Editing an antibody against a Burkholderia acyl carrier protein

The target is an acyl carrier protein from Burkholderia: MTHTIDITETIHNTCRSVLGIPDLQSDEDFFERGVSSLTIVELQIQIEQLVQRQVPTSKLMAAPTVQGWSQVYREAAAS

The starting antibody Fv, with VH and VL each numbered sequentially: VH: EVQLVESGGGLVKPGGSLKLSCAASGFTFSEYRLSWVRQSPEKRLEWVATIFPQGGAAYYPDSVKGRFTISRDNAKNTLYLQMSSLRSDDTAIYYCTRHGRRGSNMDYWGQGTILTVSS VL: DIVVTQSPKFMSTSAGDRVSITCKARQDIGNDLNWYQQKPGQSPKLLIYRASNRHTGVPDRFTGSGSGTDFTLTISSVQSEDVADYFCQQSYEFPYTFGAGTKLELK

Backbone model:
């Protein structure tokens, strides 16, 4: 069995745990669930420790969903 | 009522360019995630592009990345798809779609506009 | 890319029958699976979102079920207006992908 990190699953689980929203779906806008911009930055810090990559916060704010962030981090790895 | 009306399709030679438009009404346009989805002559559905609300991020599959650009004009309630370097396998019906507020489900679809890429 | 595999490709049935269409994802996608109906000559329409939620106006004879990798659309009593192509689509991550479709016909 491979131990390749699933970036989407990692971001999703971290978001549910850190945000305290256990029913958060991968396509839900964080701001529609009442998450503040400050909380988003705290979440970014924790995710980046787990996935060992860094992206500009502006890219995350432009696509504020688990699936949007998954793509942002996946593209960063590819470059 | 929610309406999405695509236009701008036509016949284009390989290597050509074309811009599709989608006029939207019946909802607060700037607040919605929007997409283009195409349907081949074989009836296969393929997601082509998504743009996030306001002036948010745009995403594409590898099949069109670098050749297609999704954009929106929130003042005109209009979604666009700029296509370049067109190929015969881009031939399809192109649908404008709106996503539900809380998901990636495409809850309204236009009637589509036809692109044919042929020599 | 997350491949979703739909079966059967074709289904011929009688009015009033119970039918099921399956969609299998190559990896766990939670409940991020949508179903669309496309009647002849029309654009696709949303039936079911997030595996099991009926979109507004969808009759309750349409039921979505499953999670993870295995999903099912069930029509409890097929009506003549249900003649259509049916597509599943995963919305777990980009790129969004569709199943190849199931054509439902009446005998």
């Amino acid at each position: 069995m491979t131990h390749t990190i699933d970036i989407t699953e990692t971001i999703h689980n971290t978001c549910r745990s850190v945000l305290g929203i256990p029913d958060l779906q991968s396509d839900e806008d964080f701001f529609e669930r009442g998450v503040s911009s400050l909380t988003i930055v705290e979440l970014q810090i924790q995710i980046e420790q787990l996935v060992q990559r860094q992206v500009p916060t502006s890219k995350l704010m432009a696509a504020p969903t688990v699936q949007g962030w998954s793509q942002v981090y996946r593209e960063a790895a590819a470059s | 009522e929610v309406q999405l009306v695509e236009s701008g399709g036509g016949l284009v030679k390989p290597g050509g360019s074309l811009k599709l438009s989608c006029a939207a009404s019946g909802f607060t346009f700037s607040e919605y995630r929007l997409s283009w989805v195409r349907q081949s002559p074989e009836k296969r559905l393929e997601w082509v592009a998504t743009i996030f609300p306001q002036g948010g991020a745009a995403y594409y599959p590898d099949s069109v990345k670098g050749r297609f650009t999704i954009s929106r004009d929130n003042a005109k309630n209009t979604l666009y798809l700029q296509m370049s370097s067109l190929r015969s396998d881009d031939t399809a019906i192109y649908y404008c779609t709106r996503h539900g507020r809380r998901g990636s489900n495409m809850d309204y679809w236009g009637q589509g506009t036809i692109l044919t890429v042929s020599s | 890319d997350i491949v979703v595999t739909q079966s059967p490709k074709f289904m011929s049935t009688s009015a009033g029958d119970r039918v099921s269409i399956t969609c299998k994802a190559r990896q766990d996608i939670g409940n991020d699976l949508n179903w669309y109906q496309q009647k002849p000559g029309q654009s696709p329409k949303l039936l079911i979102y997030r595996a099991s939620n009926r979109h507004t106006g969808v009759p309750d004879r349409f039921t979505g079920s499953g999670s993870g990798t295995d999903f099912t659309l069930t029509i409890s009593s097929v009506q003549s207006e249900d003649v259509a192509d049916y597509f599943c689509q995963q919305s777990y991550e980009f790129p969004y992908t569709f199943g190849a479709g199931t054509k439902l016909e009446l005998k």

All structures and binding outcomes here are computed predictions, not laboratory measurements.

How does VH Gly103→Arg / VL Gly30→Tyr alter the interaction with the target? It is predicted to enhance it. VL Tyr30, in CDR-L1, brushes the target's Glu9, His12, Asn13 and Arg16, which the glycine did not reach. VH Arg103, in CDR-H3, only grazes target Asp27, as before, but neighboring VH Arg102 gains a salt bridge to target Glu32. Either edit could be responsible, and both enter the best design so far, the incumbent.

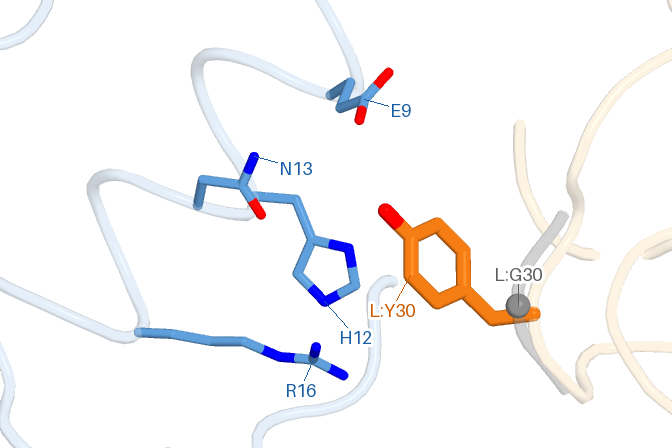
VL Gly30→Tyr beside target Glu9, His12, Asn13 and Arg16, with the old side chain gray, the new one orange and target residues blue. Each close-up shows one of several predicted models, with close polar atoms joined by dashes; the text counts only contacts that most of the models share.

Were the binder to carry VH Gln54→Leu / Arg102→His / Ser104→Lys, how would it fare? Likely far worse than the incumbent, with no reliable placement on the target. Gln54 has no lasting contact to lose, but Arg102 pairs with target Glu28 and Glu32, and Ser104 hydrogen bonds to target Asp27 and Gln67. A long lysine may not fit the serine's space, though this variant cannot single it out.

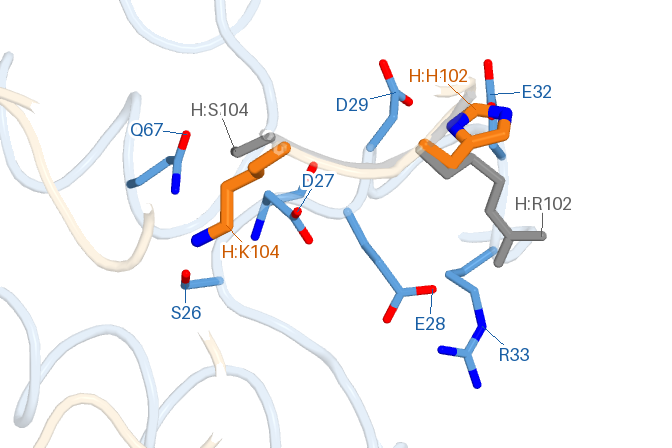
VH Ser104→Lys / Arg102→His overlaid on the incumbent's pose, near target Asp27, Glu28, Glu32 and Gln67.

Does VH Phe52→Met / Arg102→Trp / VL Arg50→Gln show enhanced affinity? No, predicted affinity is greatly diminished, and the binding mode becomes uncertain. The variant removes the CDR-H2 ring resting on target Ala63, Arg102's salt bridges, and the bridge from VL Arg50 to target Asp27. Giving up positive charge against an acidic surface may hurt, but so may losing the ring.

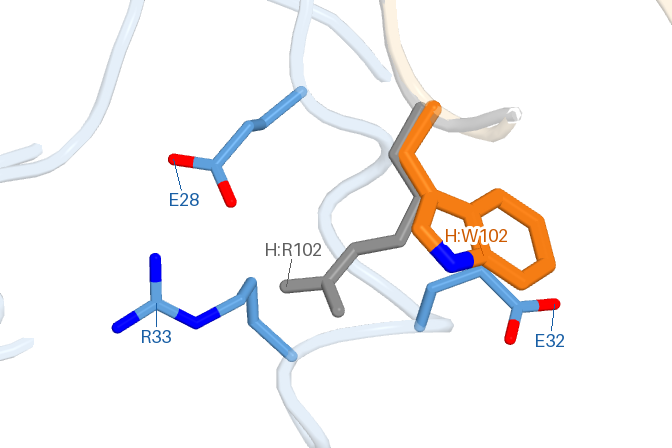
VH Arg102→Trp with target Glu28, Glu32 and Arg33.

Is VH Arg103→Gly / VL Asn31→Asp a weaker or stronger partner? Weaker, the prediction suggests. VH position 103 still just skims target Asp27, and VL position 31 target Gln25, but VH Arg102 loses its bridge to target Glu32. Both edits make the binder more negative near an acidic loop, a plausible cost that cannot be divided between them.

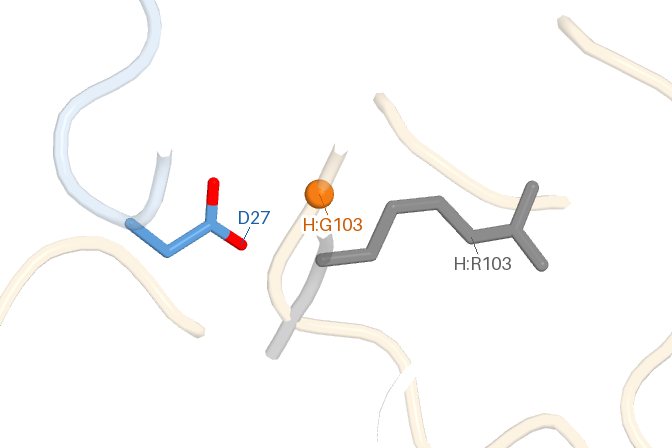
VH Arg103→Gly next to target Asp27.

What happens to binding if we go with VL Tyr96→His? Nothing really; predicted binding is roughly unchanged. In CDR-L3, the histidine keeps the tyrosine's hydrogen bond to target Gln67 but no longer lies against that residue. The bond may matter more than the ring's size. The incumbent keeps Tyr96.

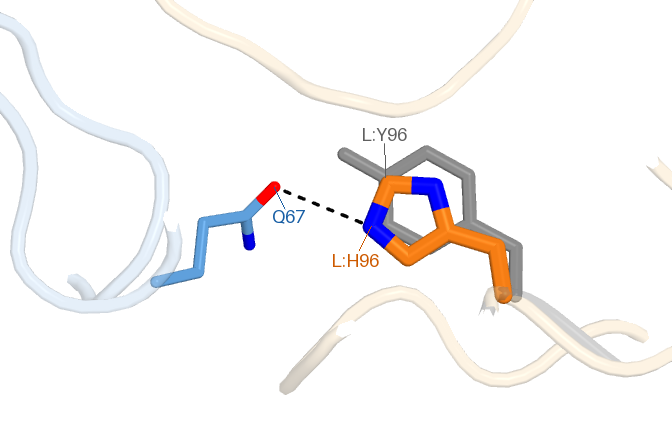
VL Tyr96→His beside target Gln67.

What does VH Phe52→Tyr / Arg103→Gln / VL Asp32→Trp do to the interaction? It is predicted to diminish it sharply, leaving no convincing complex. The variant adds a hydroxyl to the ring on target Ala63, removes a positive charge near target Asp27, and puts a bulky indole where VL Asp32 hydrogen bonds to target Ser26. Crowding is conceivable at VH 52 or VL 32, but neither is isolated.

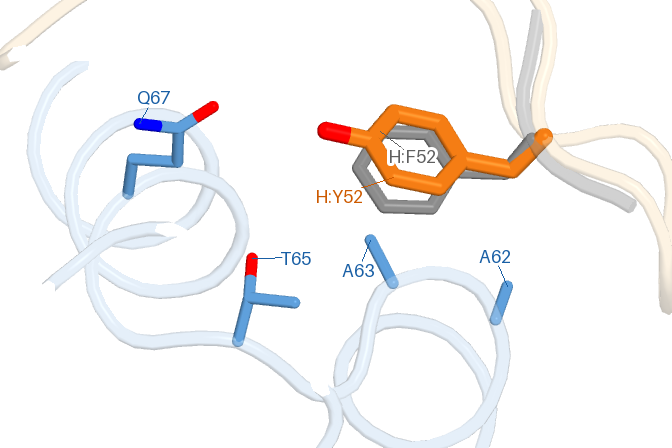
VH Phe52→Tyr overlaid on the incumbent's pose, with target Ala62, Ala63, Thr65 and Gln67.

How would a binder carrying only VH Phe52→Lys fare against the incumbent? Likely far worse, with no dependable docking arrangement. This time the damage belongs to one position. Phenylalanine covers the methyl group of target Ala63, and a flexible, charged lysine is presumably a poor substitute on that nonpolar spot.

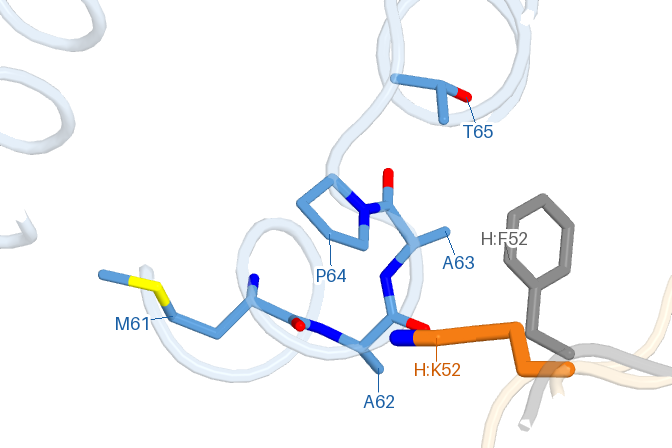
VH Phe52→Lys overlaid on the incumbent's pose, along target Met61 to Thr65.

Does VH Arg102→Gly / VL Ser91→Asp enhance affinity? Yes, according to the prediction, and it becomes the incumbent. Gly102 gives up the bridges to target Glu28 and Glu32, but escapes the like charge of the target's Arg33 and forms a backbone hydrogen bond with target Asp29. VH Arg103 now bridges to target Asp27, while VL Arg50 loses its own bridge there. VL Asp91 keeps the serine's backbone bond to target Gln67, despite bringing negative charge near Asp27. A more flexible CDR-H3 may be settling better, though the two edits share the credit. Arg102's bridges are evidently dispensable, so their loss alone may not explain the earlier setbacks.

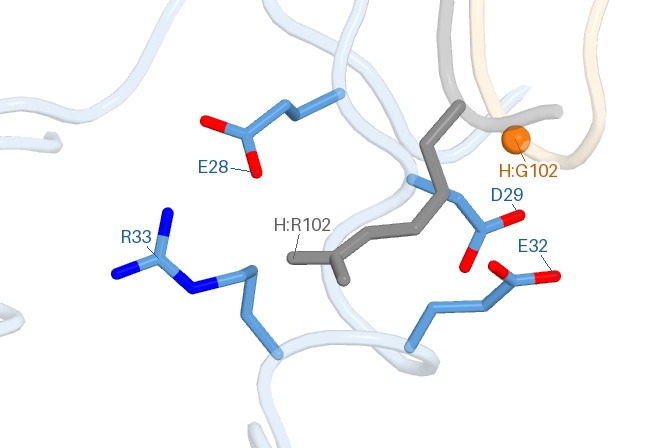
VH Arg102→Gly with target Glu28, Asp29, Glu32 and Arg33.

Is VH Tyr59→Ile / VL Phe94→Arg a weaker or stronger partner? Much weaker, it appears from the model, which finds no trustworthy fit. VH Tyr59 lies across target Ala63, Gly68 and Gln71 and hydrogen bonds to the Gly68 backbone, while VL Phe94 covers target Gln67 and Gln71. Flat rings probably suit this helix face, and the variant removes both.

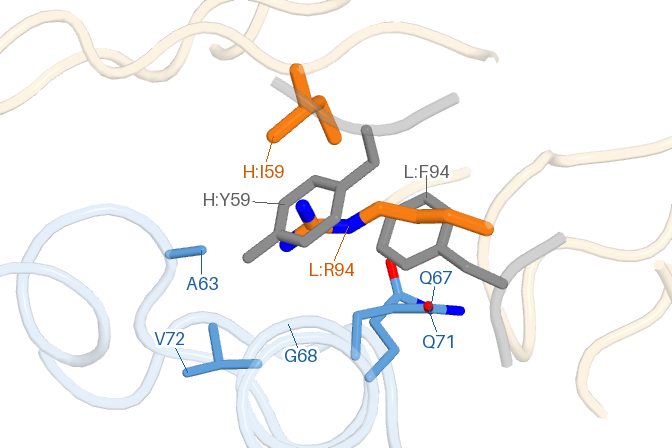
VL Phe94→Arg / VH Tyr59→Ile facing target Ala63, Gln67, Gly68, Gln71 and Val72.

What happens with VH Tyr59→Phe / Ser104→Leu? Predicted binding gets weaker. Phe59 keeps the tyrosine's packing and adds target Val72, but cannot bond to Gly68. Leu104 keeps its backbone bond to target Asp27 and leans on Gln67, but loses the side-chain bond to Asp27. VH Gly102 also lets go of target Asp29. Extra nonpolar contact seemingly fails to repay the lost hydrogen bonds.

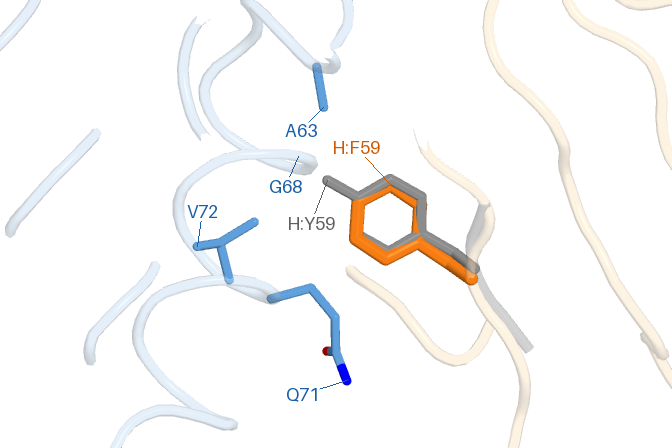
VH Tyr59→Phe with target Ala63, Gly68, Gln71 and Val72.

How does VH Pro53→Tyr change the interaction? It is predicted to enhance it, giving a new incumbent. The CDR-H2 proline makes no consistent contact, whereas tyrosine hydrogen bonds to target Asp29 and rests against Asp29 and Pro64. Neighboring VH Phe52 also spreads onto target Ala62 and Pro64. This wider coverage apparently outweighs the loss of the Gly102 bond to Asp29 and the Arg103 bridge to Asp27.

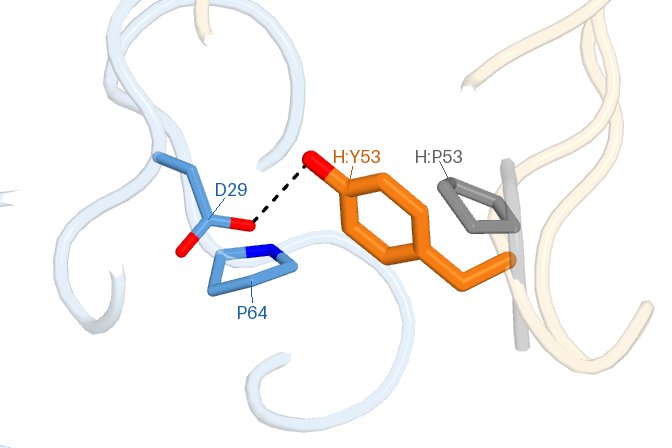
VH Pro53→Tyr beside target Asp29 and Pro64.

Were the binder to carry VH Leu34→Met / Phe52→Trp, how would it fare? Likely on par with the incumbent, which stays. Position 34 remains away from the target. Trp52 extends to target Asp29 and Thr65 and hydrogen bonds to the Ala62 backbone, but VH Tyr53 and Tyr59 lose their bonds to Asp29 and Gly68. The gains and losses may simply cancel.

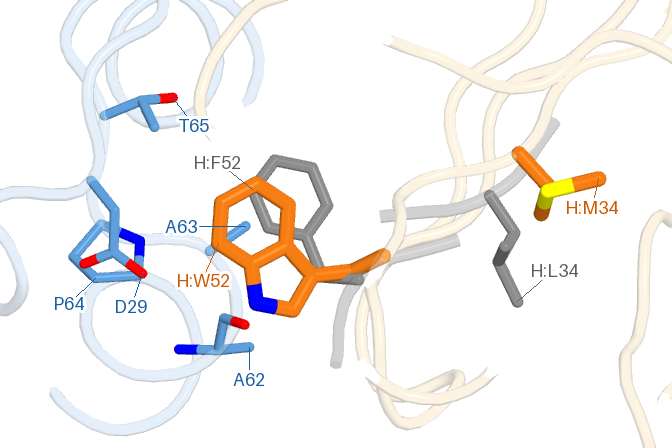
VH Phe52→Trp / Leu34→Met, with target Asp29 and Ala62 to Thr65.

Does VH Glu31→Asp show enhanced affinity? No, predicted affinity is comparable. Neither acid at this CDR-H1 position holds a contact with the target, and the charge is unchanged. Glu31 stays.

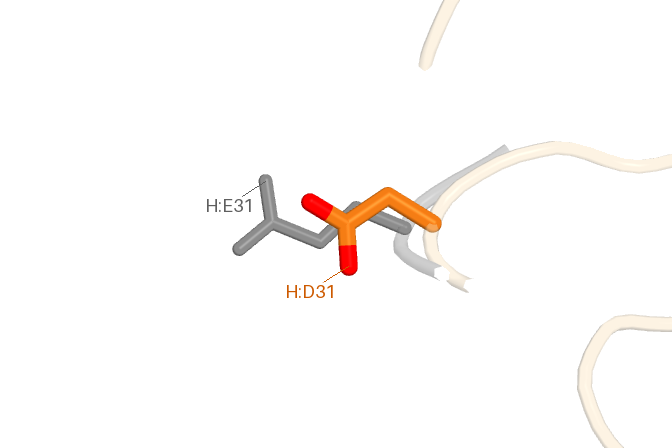
VH Glu31→Asp, with no target residue near enough to draw.

Does VH Tyr59→Lys / VL Tyr30→Phe make a weaker or stronger partner? A far weaker one, by prediction. VH Lys59 retains only target Gln71, losing Ala63 and the Gly68 bond. VL position 30 merely trades a glancing contact with target Glu9 for one with Arg16. That makes the lysine the likelier cause, in keeping with the other Tyr59 replacements, although each came with a second edit.

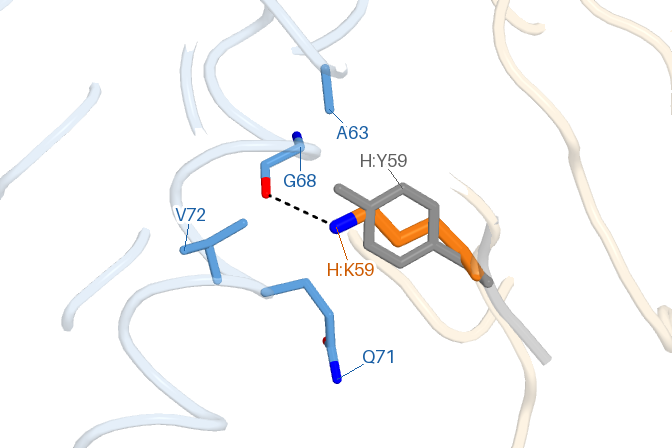
VH Tyr59→Lys with target Ala63, Gly68, Gln71 and Val72.

What happens if we go with VH Phe52→Trp / Asn105→Tyr / Asp107→Ala? Predicted binding improves, and all three edits join the incumbent. Trp52 again reaches target Asp29 and Thr65 and bonds to the Ala62 backbone, while Tyr53 and Tyr59 again lose their hydrogen bonds. Tyr105 gives up a faint touch on target Asp27, and position 107 contacts the target neither before nor after. However, VH Arg103 regains its bridge to Asp27. Since the earlier Trp52 variant only broke even, the CDR-H3 edits may help indirectly, through loop shape or one less negative charge.

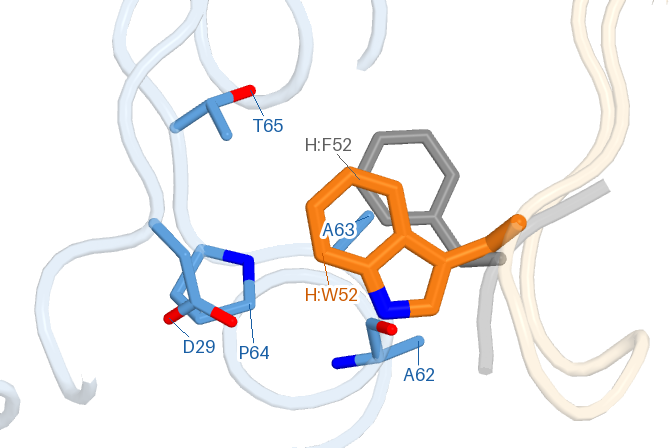
VH Phe52→Trp with target Asp29, Ala62, Ala63, Pro64 and Thr65.

How does VL Tyr30→Arg alter the interaction? It is predicted to diminish it, so Tyr30 stays. The tyrosine by now hydrogen bonds to target Glu9 and sits against His12. Arginine keeps His12 and forms a salt bridge to Glu9, but brings its charge close to target Arg16, and VL Tyr92 and Glu93 lose some contacts. A neutral side chain seems better suited to this mixed-charge patch.

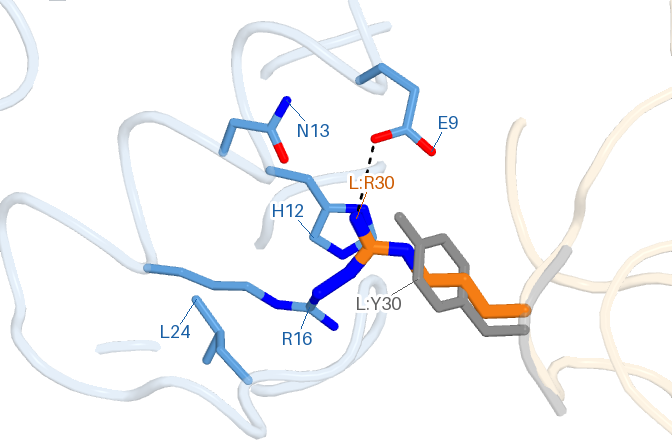
VL Tyr30→Arg among target Glu9, His12, Asn13, Arg16 and Leu24.

The best design overall carries VH Phe52→Trp / Pro53→Tyr / Arg102→Gly / Gly103→Arg / Asn105→Tyr / Asp107→Ala and VL Gly30→Tyr / Ser91→Asp. It is predicted to bind far better than the start, with a confidently modelled interface.

Its sequence is: VH: EVQLVESGGGLVKPGGSLKLSCAASGFTFSEYRLSWVRQSPEKRLEWVATIWYQGGAAYYPDSVKGRFTISRDNAKNTLYLQMSSLRSDDTAIYYCTRHGRGRSYMAYWGQGTILTVSS VL: DIVVTQSPKFMSTSAGDRVSITCKARQDIYNDLNWYQQKPGQSPKLLIYRASNRHTGVPDRFTGSGSGTDFTLTISSVQSEDVADYFCQQDYEFPYTFGAGTKLELK

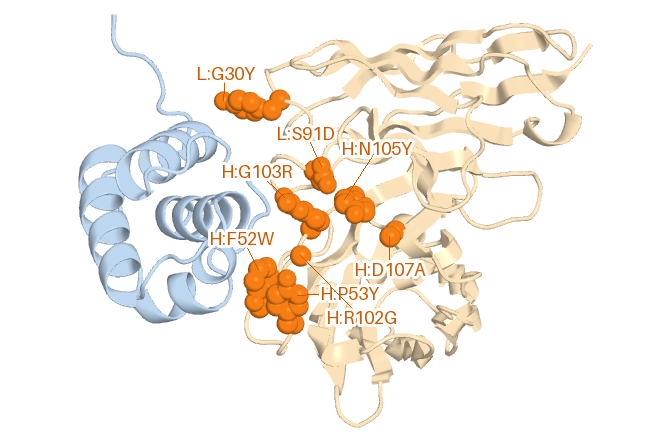
The final complex, with the target pale blue, the binder pale orange and side chains that differ from the start as orange spheres.

Against this target, the predictions favor aromatic coverage of the stretch from Ala62 to Gln71: Phe or Trp at VH 52, Tyr at VH 59, Phe at VL 94, and a hydrogen-bonding Tyr or His at VL 96. Tyr also beats Pro at VH 53, although its direct contacts do not persist in the final design. At the target's acidic Asp27 and Glu28, they favor Arg at VH 103 between a flexible Gly102 and a small, polar Ser104, with VH Arg33 bonding to the Asp27 backbone. Tyrosines at VL 30 and 92 cover target Glu9 and His12, while VH Lys65 and VL Glu93 pair with target Glu75 and Arg74, though those pairs are untested.

The predictions argue against lysine at VH 52, arginine at VL 30 and, less cleanly, replacing VH Tyr59 or enlarging VH Ser104. A salt bridge alone is no guarantee of better predicted binding, particularly when the target has a like charge next door.